# Editing a nanobody against a YmaF family protein

The nanobody covers a surface of strands and adjoining loops on a YmaF family protein from Bacillota, where aliphatic and aromatic side chains lie alongside threonines, a glutamate and an arginine. All structures and binding effects described here are computed, and none has been measured.

Target sequence, possibly a single domain: MDNPNQNLSNNAKQTHVHEIQGSVEIAEQNDPHSHRFATISGEAIPYGMDHYHEVSFKTDFFREHYHEFQGHTTTAIPIGNSHLHYLESVTTANAGHKHGFRFATLIDDPTSGQH

Starting nanobody: QVQLVESGGGLVQAGGSLRLSCAASGLTYSTSIVAWFRRAPGKEREFVAAILLSVGNAYYADSVKGRFTISRDHAKNTVSLQMNSLRPEDTAVYYCAAYEIYMYYDTYKLDVTEYWGQGTRVTVSA

Backbone model:
């Protein structure tokens, strides 16, 4: 039988999100340009003993268009006592082209309150 | 093969500056993260800063934000750590590390190979 006196707050899985920012790769040989993006990942999604995050963003509006992305990070890359995630992919097409991109997340920022 | 060689360590007074360099050869530039870690005597190694080589996004531990700057020079295959406003608690052996990433696009899984330099000593006197 489980011990009911166990402090249940210590059993709660702490979840977290990552800040994501970057620039897409330059595209369009005849009109070279880039876009910036900044977003927050979804919460951690379990994957075996590891996890990943959902990613969704729109780029900034530049040259009268923007691009989108919806997908997932990789699993975690341990860094010291914390971690970050990586993704390499391509945006949606708009204005007849796409942009490749890659990012590493900022180090995790737990969602539990500090204030 | 990957080699990481740190340099630039030394003795400096509090409030001073040092610039560390990591000569990084053999890395795949498009898929590598280079990081600086440090280990103070009697303590575990801690993260300082990292840079994604391909795009230059940089990341910092809270204890060094605003004082330290990581940068890359692709032509010279170096990553540098500019350390300003140094404090006695910054005293440590500083290590360069590299994370080469292989991403499995259809599963979002990755493999990471870690490489480590031998370290360079930084001493900040009061």
């Amino acid at each position: 039988m489980d011990n009911p006196n166990q402090n249940l707050s210590n059993n709660a899985k702490q979840t977290h999100v990552h800040e994501i920012q970057g620039s897409v790769e330059i595209a369009e040989q005849n009109d070279p340009h880039s876009h910036r993006f900044a977003t927050i990942s979804g919460e951690a999604i379990p994957y075996g003993m590891d996890h990943y995050h959902e990613v969704s963003f729109k780029t900034d509006f530049f040259r009268e268009h923007y691009h989108e992305f919806q997908g997932h990070t990789t699993t975690a890359i341990p860094i010291g006592n914390s971690h970050l995630h990586y993704l390499e992919s391509v945006t949606t097409a708009n204005a007849g082209h796409k942009h490749g991109f890659r990012f590493a997340t900022l180090i995790d920022d737990p969602t539990s309150g500090q204030h | 093969q990957v080699q990481l060689v740190e340099s630039g360590g030394g003795l400096v007074q509090a409030g001073g500056s040092l610039r560390l360099s990591c000569a990084a050869s053999g890395l795949t530039y498009s898929t590598s993260i280079v990081a600086w870690f440090r280990r103070a005597p009697g303590k575990e190694r801690e993260f300082v800063a990292a840079i994604l080589l391909s795009v230059g996004n940089a990341y910092y531990a809270d204890s060094v934000k605003g004082r330290f700057t990581i940068s890359r020079d692709h032509a010279k295959n170096t990553v540098s750590l500019q350390m300003n406003s140094l404090r006695p608690e910054d005293t440590a052996v500083y290590y360069c590390a590299a994370y080469e990433i292989y991403m499995y696009y259809d599963t979002y899984k990755l493999d990471v190979t870690e490489y480590w330099g031998q370290g360079t000593r930084v001493t900040v006197s009061a």

Residues are numbered sequentially along each chain, without an antibody scheme. Initially, CDR3 lies over target Thr74, Ile77 and Tyr86, CDR2 meets target Arg102 through Leu106, and framework Phe37 and Phe47 cover target Ile79.

## Round 1: Y59W/Y105K

CDR2 Tyr59 hydrogen-bonds to the backbone of target Ala104, and CDR3 Tyr105 to target Glu88. Predicted binding is essentially unchanged, so the starting design stays. Both bonds disappear, but Trp59 rests against target Leu84, Ala104 and Leu106, which may compensate.

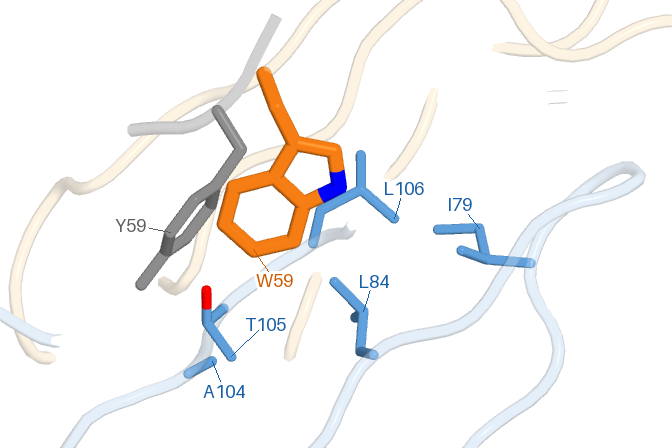
Y59W near target Leu84, Ala104 and Leu106, with the old side chain gray, the new one orange and target residues blue. Dashes in these pictures mark polar contacts in a single prediction; some don't hold up in repeat predictions, and the text doesn't count them.

## Round 2: S30Y/L52Q

The backbone of CDR1 Ser30 bonds to target Arg102, while CDR2 Leu52 lies against target Tyr86 and Phe103. Computed binding goes down sharply. The model cannot place the variant reliably; polar glutamine may suit that aromatic patch poorly.

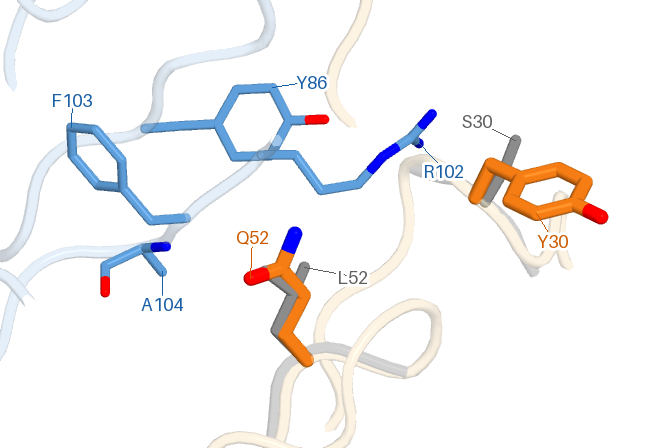
S30Y/L52Q superimposed on the earlier pose, beside target Tyr86, Arg102 and Phe103.

## Round 3: V55W/L110T

CDR2 Val55 contacts target Arg102, and CDR3 Leu110 spans target Thr74 and Ile77. The pair is predicted to weaken binding. Trp55 only grazes the target, and Thr110 keeps target Thr74 but loses Ile77, suggesting lost nonpolar contact as the cause.

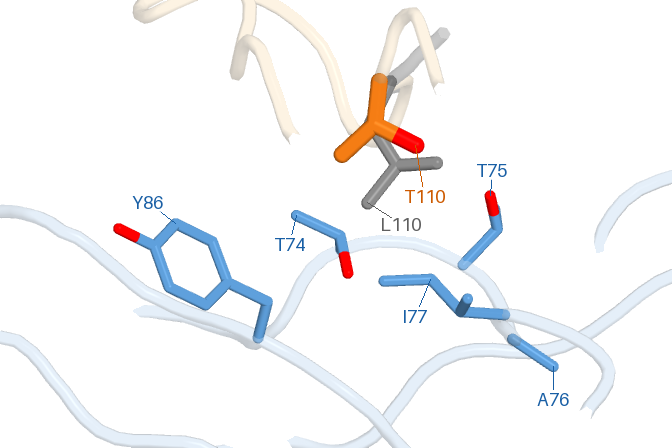
L110T with target Thr74 and Ile77.

## Round 4: T31K/Y105T

CDR1 Thr31 brushes target Tyr86, Glu88 and Arg102, while binder Tyr105 bonds to that glutamate. Computed binding stays about level, and neither edit is kept. Lys31 forms a salt bridge with target Glu88, perhaps offsetting the bond that Thr105 no longer makes.

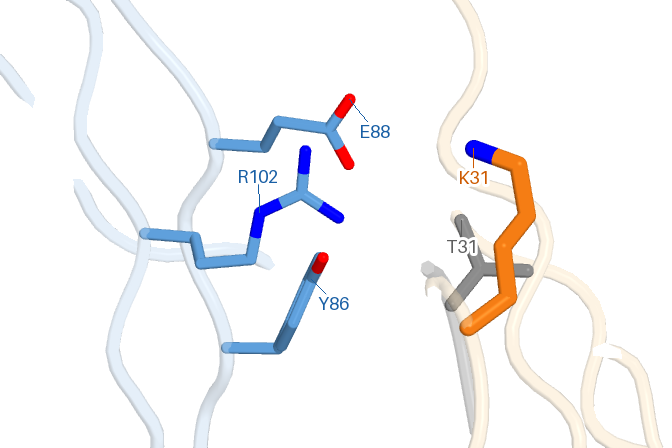
T31K among target Tyr86, Glu88 and Arg102.

## Round 5: V55W/Y108N

Binder Val55 meets target Arg102; CDR3 Tyr108 rests on target His72 and pairs backbones with target Thr75. By the model, the variant is much less likely to bind. No dependable arrangement emerges, possibly because the tyrosine ring helps seat CDR3, although Trp55 may also contribute.

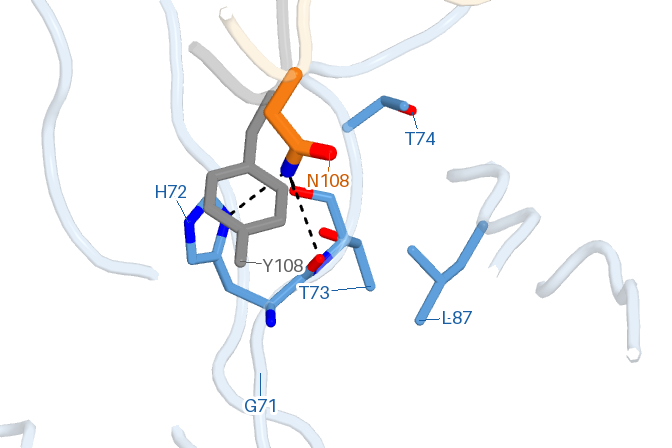
Y108N near target His72 and Thr74.

## Round 6: L52W/S54W

In CDR2, Leu52 contacts target Tyr86 and Phe103, and Ser54 skims target Arg102. Predicted binding is reduced. Trp52 trades target Phe103 for Ala104, and Trp54 adds little. Despite some gains elsewhere, binder Val55 loses its packing and Tyr59 its hydrogen bond, suggesting that the bulky rings displace the loop.

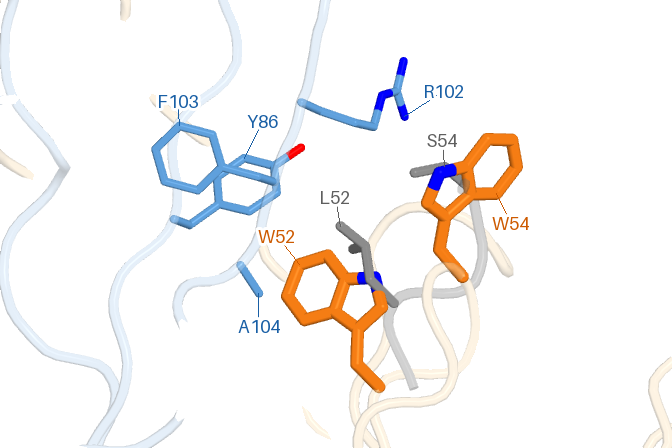
L52W/S54W beside target Tyr86, Arg102, Phe103 and Ala104.

## Round 7: T31N/M103I

Binder Thr31 makes only glancing contacts, whereas CDR3 Met103 reaches target Thr74, Tyr86, Leu87 and Glu88. Computed binding goes down. Asn31 remains marginal, and Ile103 loses target Thr74 and Leu87, probably because the branched side chain has less reach.

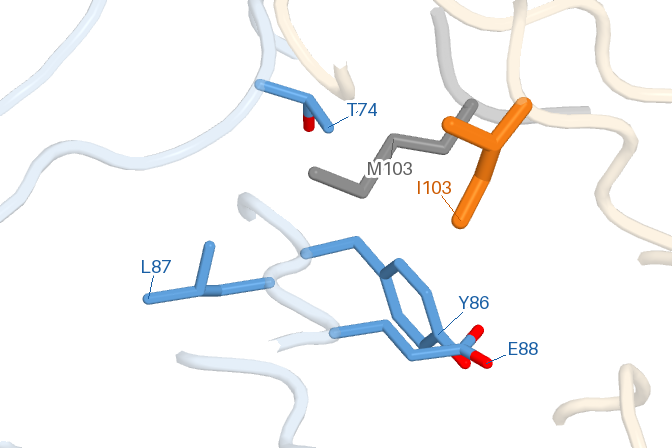
M103I with target Thr74, Tyr86, Leu87 and Glu88.

## Round 8: I101V/T107V

In CDR3, Ile101 bridges target Ile77 and Tyr86, and Thr107 lightly touches target Tyr47. The model predicts weaker binding. Val107 has no stable partner, and Val101 retains only target Tyr86, so removing one carbon may leave a gap over Ile77.

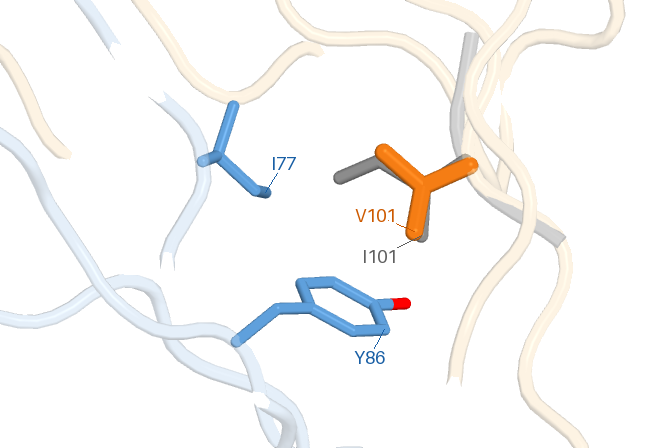
I101V beside target Ile77 and Tyr86.

## Round 9: Y99N/V112L

CDR3 Tyr99 and Val112 cover target Ile79 and Ile77, respectively. Predicted binding is greatly reduced, and the docking is uncertain. Asparagine may leave hydrophobic surface uncovered, or the larger leucine may crowd it.

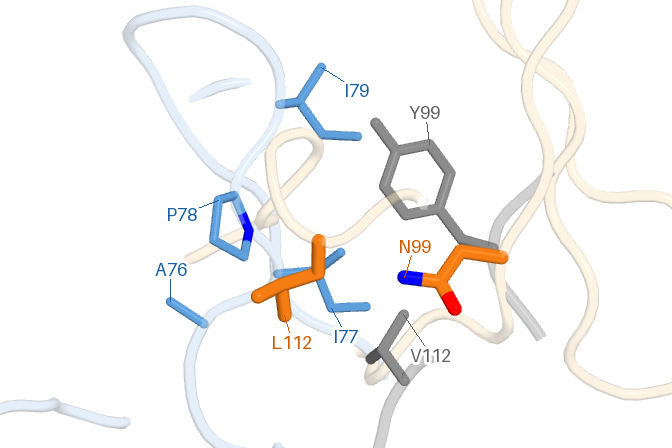
Y99N/V112L overlaid on the earlier pose, near target Ile77 and Ile79.

## Round 10: T31L/M103Y

Binder Thr31 grazes target Tyr86 and Glu88, while binder Met103 packs against both, plus target Thr74 and Leu87. Computed binding falls steeply. With no reliable complex, the contacts cannot explain the loss.

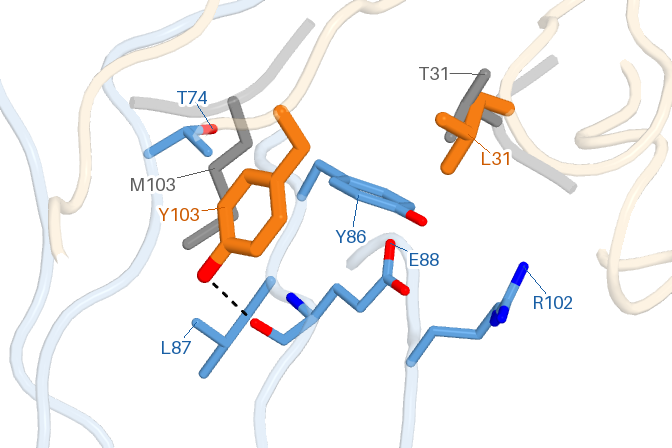
T31L/M103Y near target Thr74, Tyr86, Glu88 and Arg102.

## Round 11: S54R/Y108Q

Binder Ser54 sits at the edge of target Arg102, and binder Tyr108 engages target His72 and Thr75. These edits are predicted to weaken binding greatly, leaving the placement unresolved. Repulsion between arginines and loss of the ring are both plausible causes.

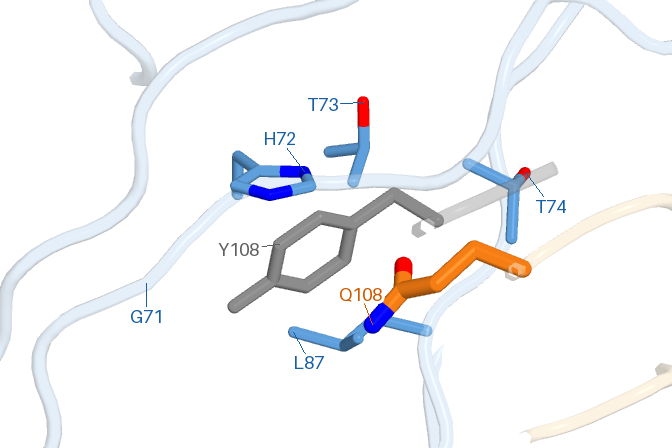
Y108Q beside target His72 and Thr74.

## Round 12: T31D/M103W

Binder Thr31 lies loosely near target Tyr86 and Arg102, and binder Met103 stretches between target Thr74 and Glu88. Predicted binding is improved, making this the best design so far.

Asp31 packs against and hydrogen-bonds to target Tyr86, and forms a salt bridge with target Arg102, which loses its bond to binder Ser30. Trp103 contacts target Thr74 and Glu88. Complementary charge and a broad ring that preserves methionine's reach may both help, but their shares cannot be separated.

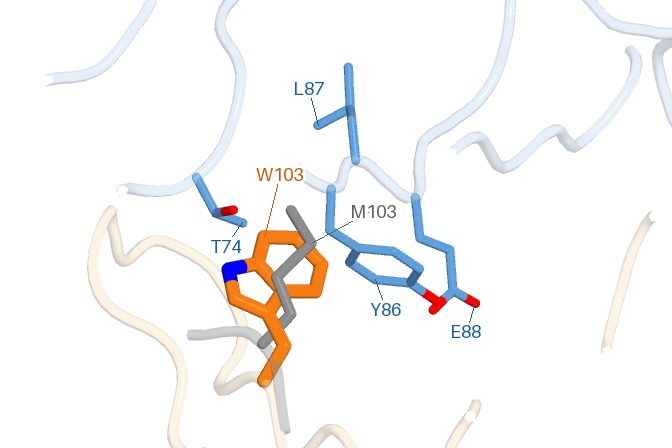
M103W with target Thr74, Tyr86, Leu87 and Glu88.

## Round 13: L52Y/Y59E

With T31D/M103W carried forward, binder Leu52 touches target Tyr86, Phe103 and Ala104, and binder Tyr59 only target Leu106. Binding becomes far less likely, by the model, and no trustworthy orientation is found. Tyrosine may be too bulky at 52, and glutamate poorly matched to a nonpolar neighbor.

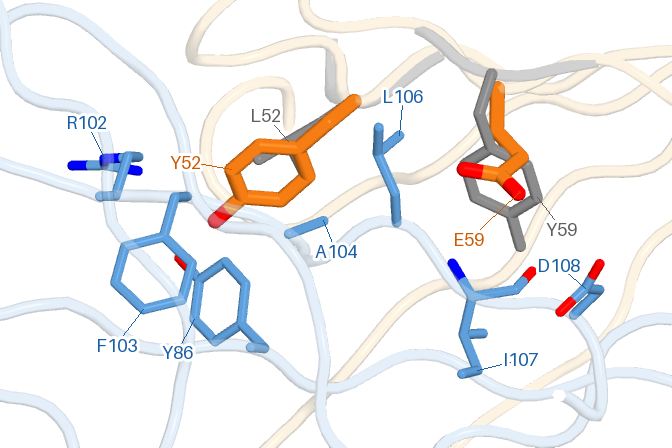
L52Y/Y59E placed on the earlier pose, near target Tyr86, Phe103 and Leu106.

## Round 14: Y59V/Y105K

Binder Tyr59 leans on target Leu106, while binder Tyr105 now lacks a steady partner. Computed binding goes up, and both edits join the best design so far.

Val59 contacts target Leu106 and Ile107, a likely match of aliphatic surfaces, and Lys105 forms a salt bridge with target Glu88. The same lysine finds no lasting contact in round 1, so its value appears to depend on the surrounding edits.

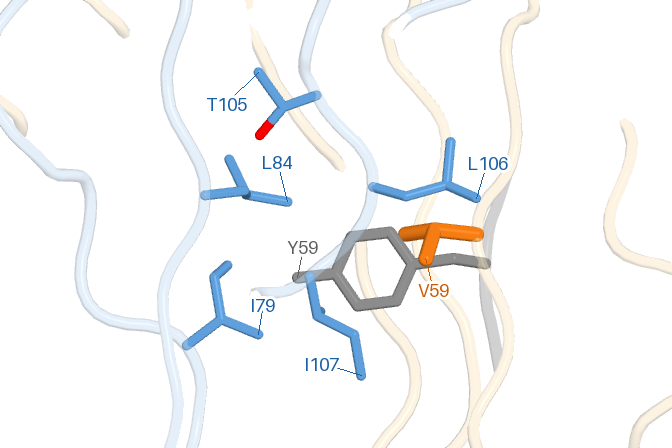
Y59V near target Leu106 and Ile107.

## Round 15: S54R/Y99F

Binder Ser54 now rests against target Arg102, and binder Tyr99 covers target Ile77 and Ile79. Predicted binding drops sharply. Arg54 brings positive charge close to target Arg102, and binder Phe99 and Ile101 both lose target Ile77. Repulsion, looser packing or both could be responsible.

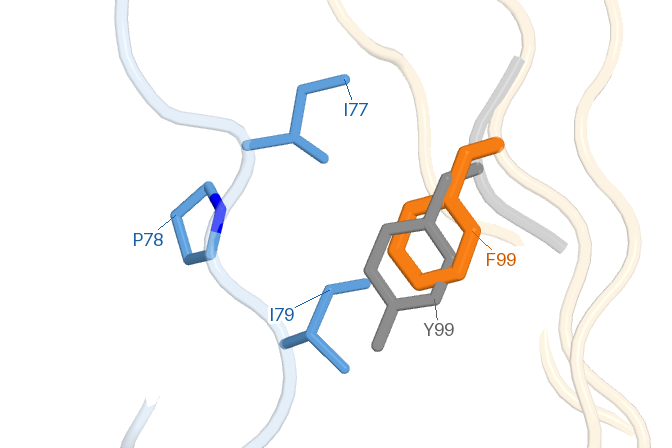
Y99F with target Ile77, Pro78 and Ile79.

## Round 16: Y99F/L110Q

Binder Tyr99 and Leu110 share target Ile77, and the leucine also contacts target Thr74 and Thr75. The result is a large fall in computed binding. Gln110 hydrogen-bonds to target Thr75 and Ala76, but neither new residue covers Ile77, and binder Asp31 approaches the like-charged target Glu88. The added bonds apparently cannot repay these costs.

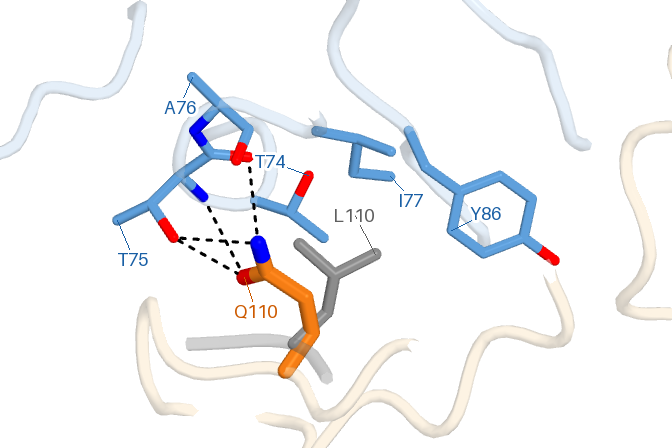
L110Q beside target Thr74, Thr75, Ala76 and Ile77.

## Round 17: Y108W/L110N

Binder Tyr108 lies against target Tyr47, Tyr52 and His72, and binder Leu110 against target Thr74, Thr75 and Ile77. The pair is predicted to weaken binding severely. Trp108 preserves the tyrosine's contacts, whereas Asn110 bonds to both threonines but loses target Ile77. This points tentatively to position 110, though binder Val59 and Trp103 also lose packing.

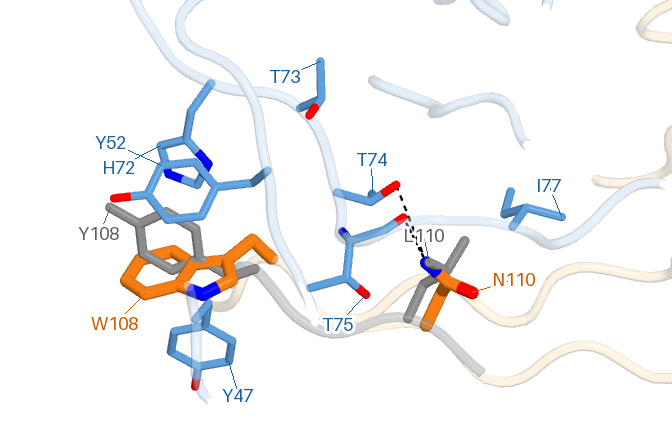
Y108W/L110N among target Tyr47, Tyr52, His72, Thr75 and Ile77.

## The final design and what the target favors

The best design overall carries T31D/Y59V/M103W/Y105K. Its interface is modelled with confidence, and its predicted binding is far better than the starting nanobody's.

Final nanobody: QVQLVESGGGLVQAGGSLRLSCAASGLTYSDSIVAWFRRAPGKEREFVAAILLSVGNAVYADSVKGRFTISRDHAKNTVSLQMNSLRPEDTAVYYCAAYEIYWYKDTYKLDVTEYWGQGTRVTVSA

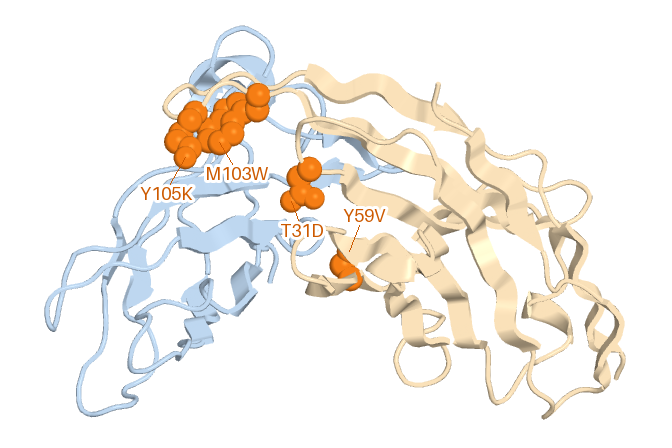
The final complex, with the target pale blue, the binder pale orange and the changed side chains as orange spheres.

The predictions favor a hydrophobic center, with binder Tyr99, Ile101, Leu110 and Val112 around target Ile77, and the unedited Phe37 and Phe47 over target Ile79. CDR2 fares best with moderate aliphatic side chains, leucine at 52 and valine at 59. CDR3 fares best with tryptophan at 103, spanning target Thr74 and Glu88, and tyrosine at 108 against target His72. Complementary charges complete the interface: binder Asp31 faces target Arg102, and binder Lys105 faces target Glu88.

The predictions disfavor polar replacements at binder positions 52, 108 and 110, smaller side chains at 99 and 101, bulky rings at 52, 54 and 55, and positive charge at 54. Because every round pairs its edits, these preferences for individual positions remain inferences.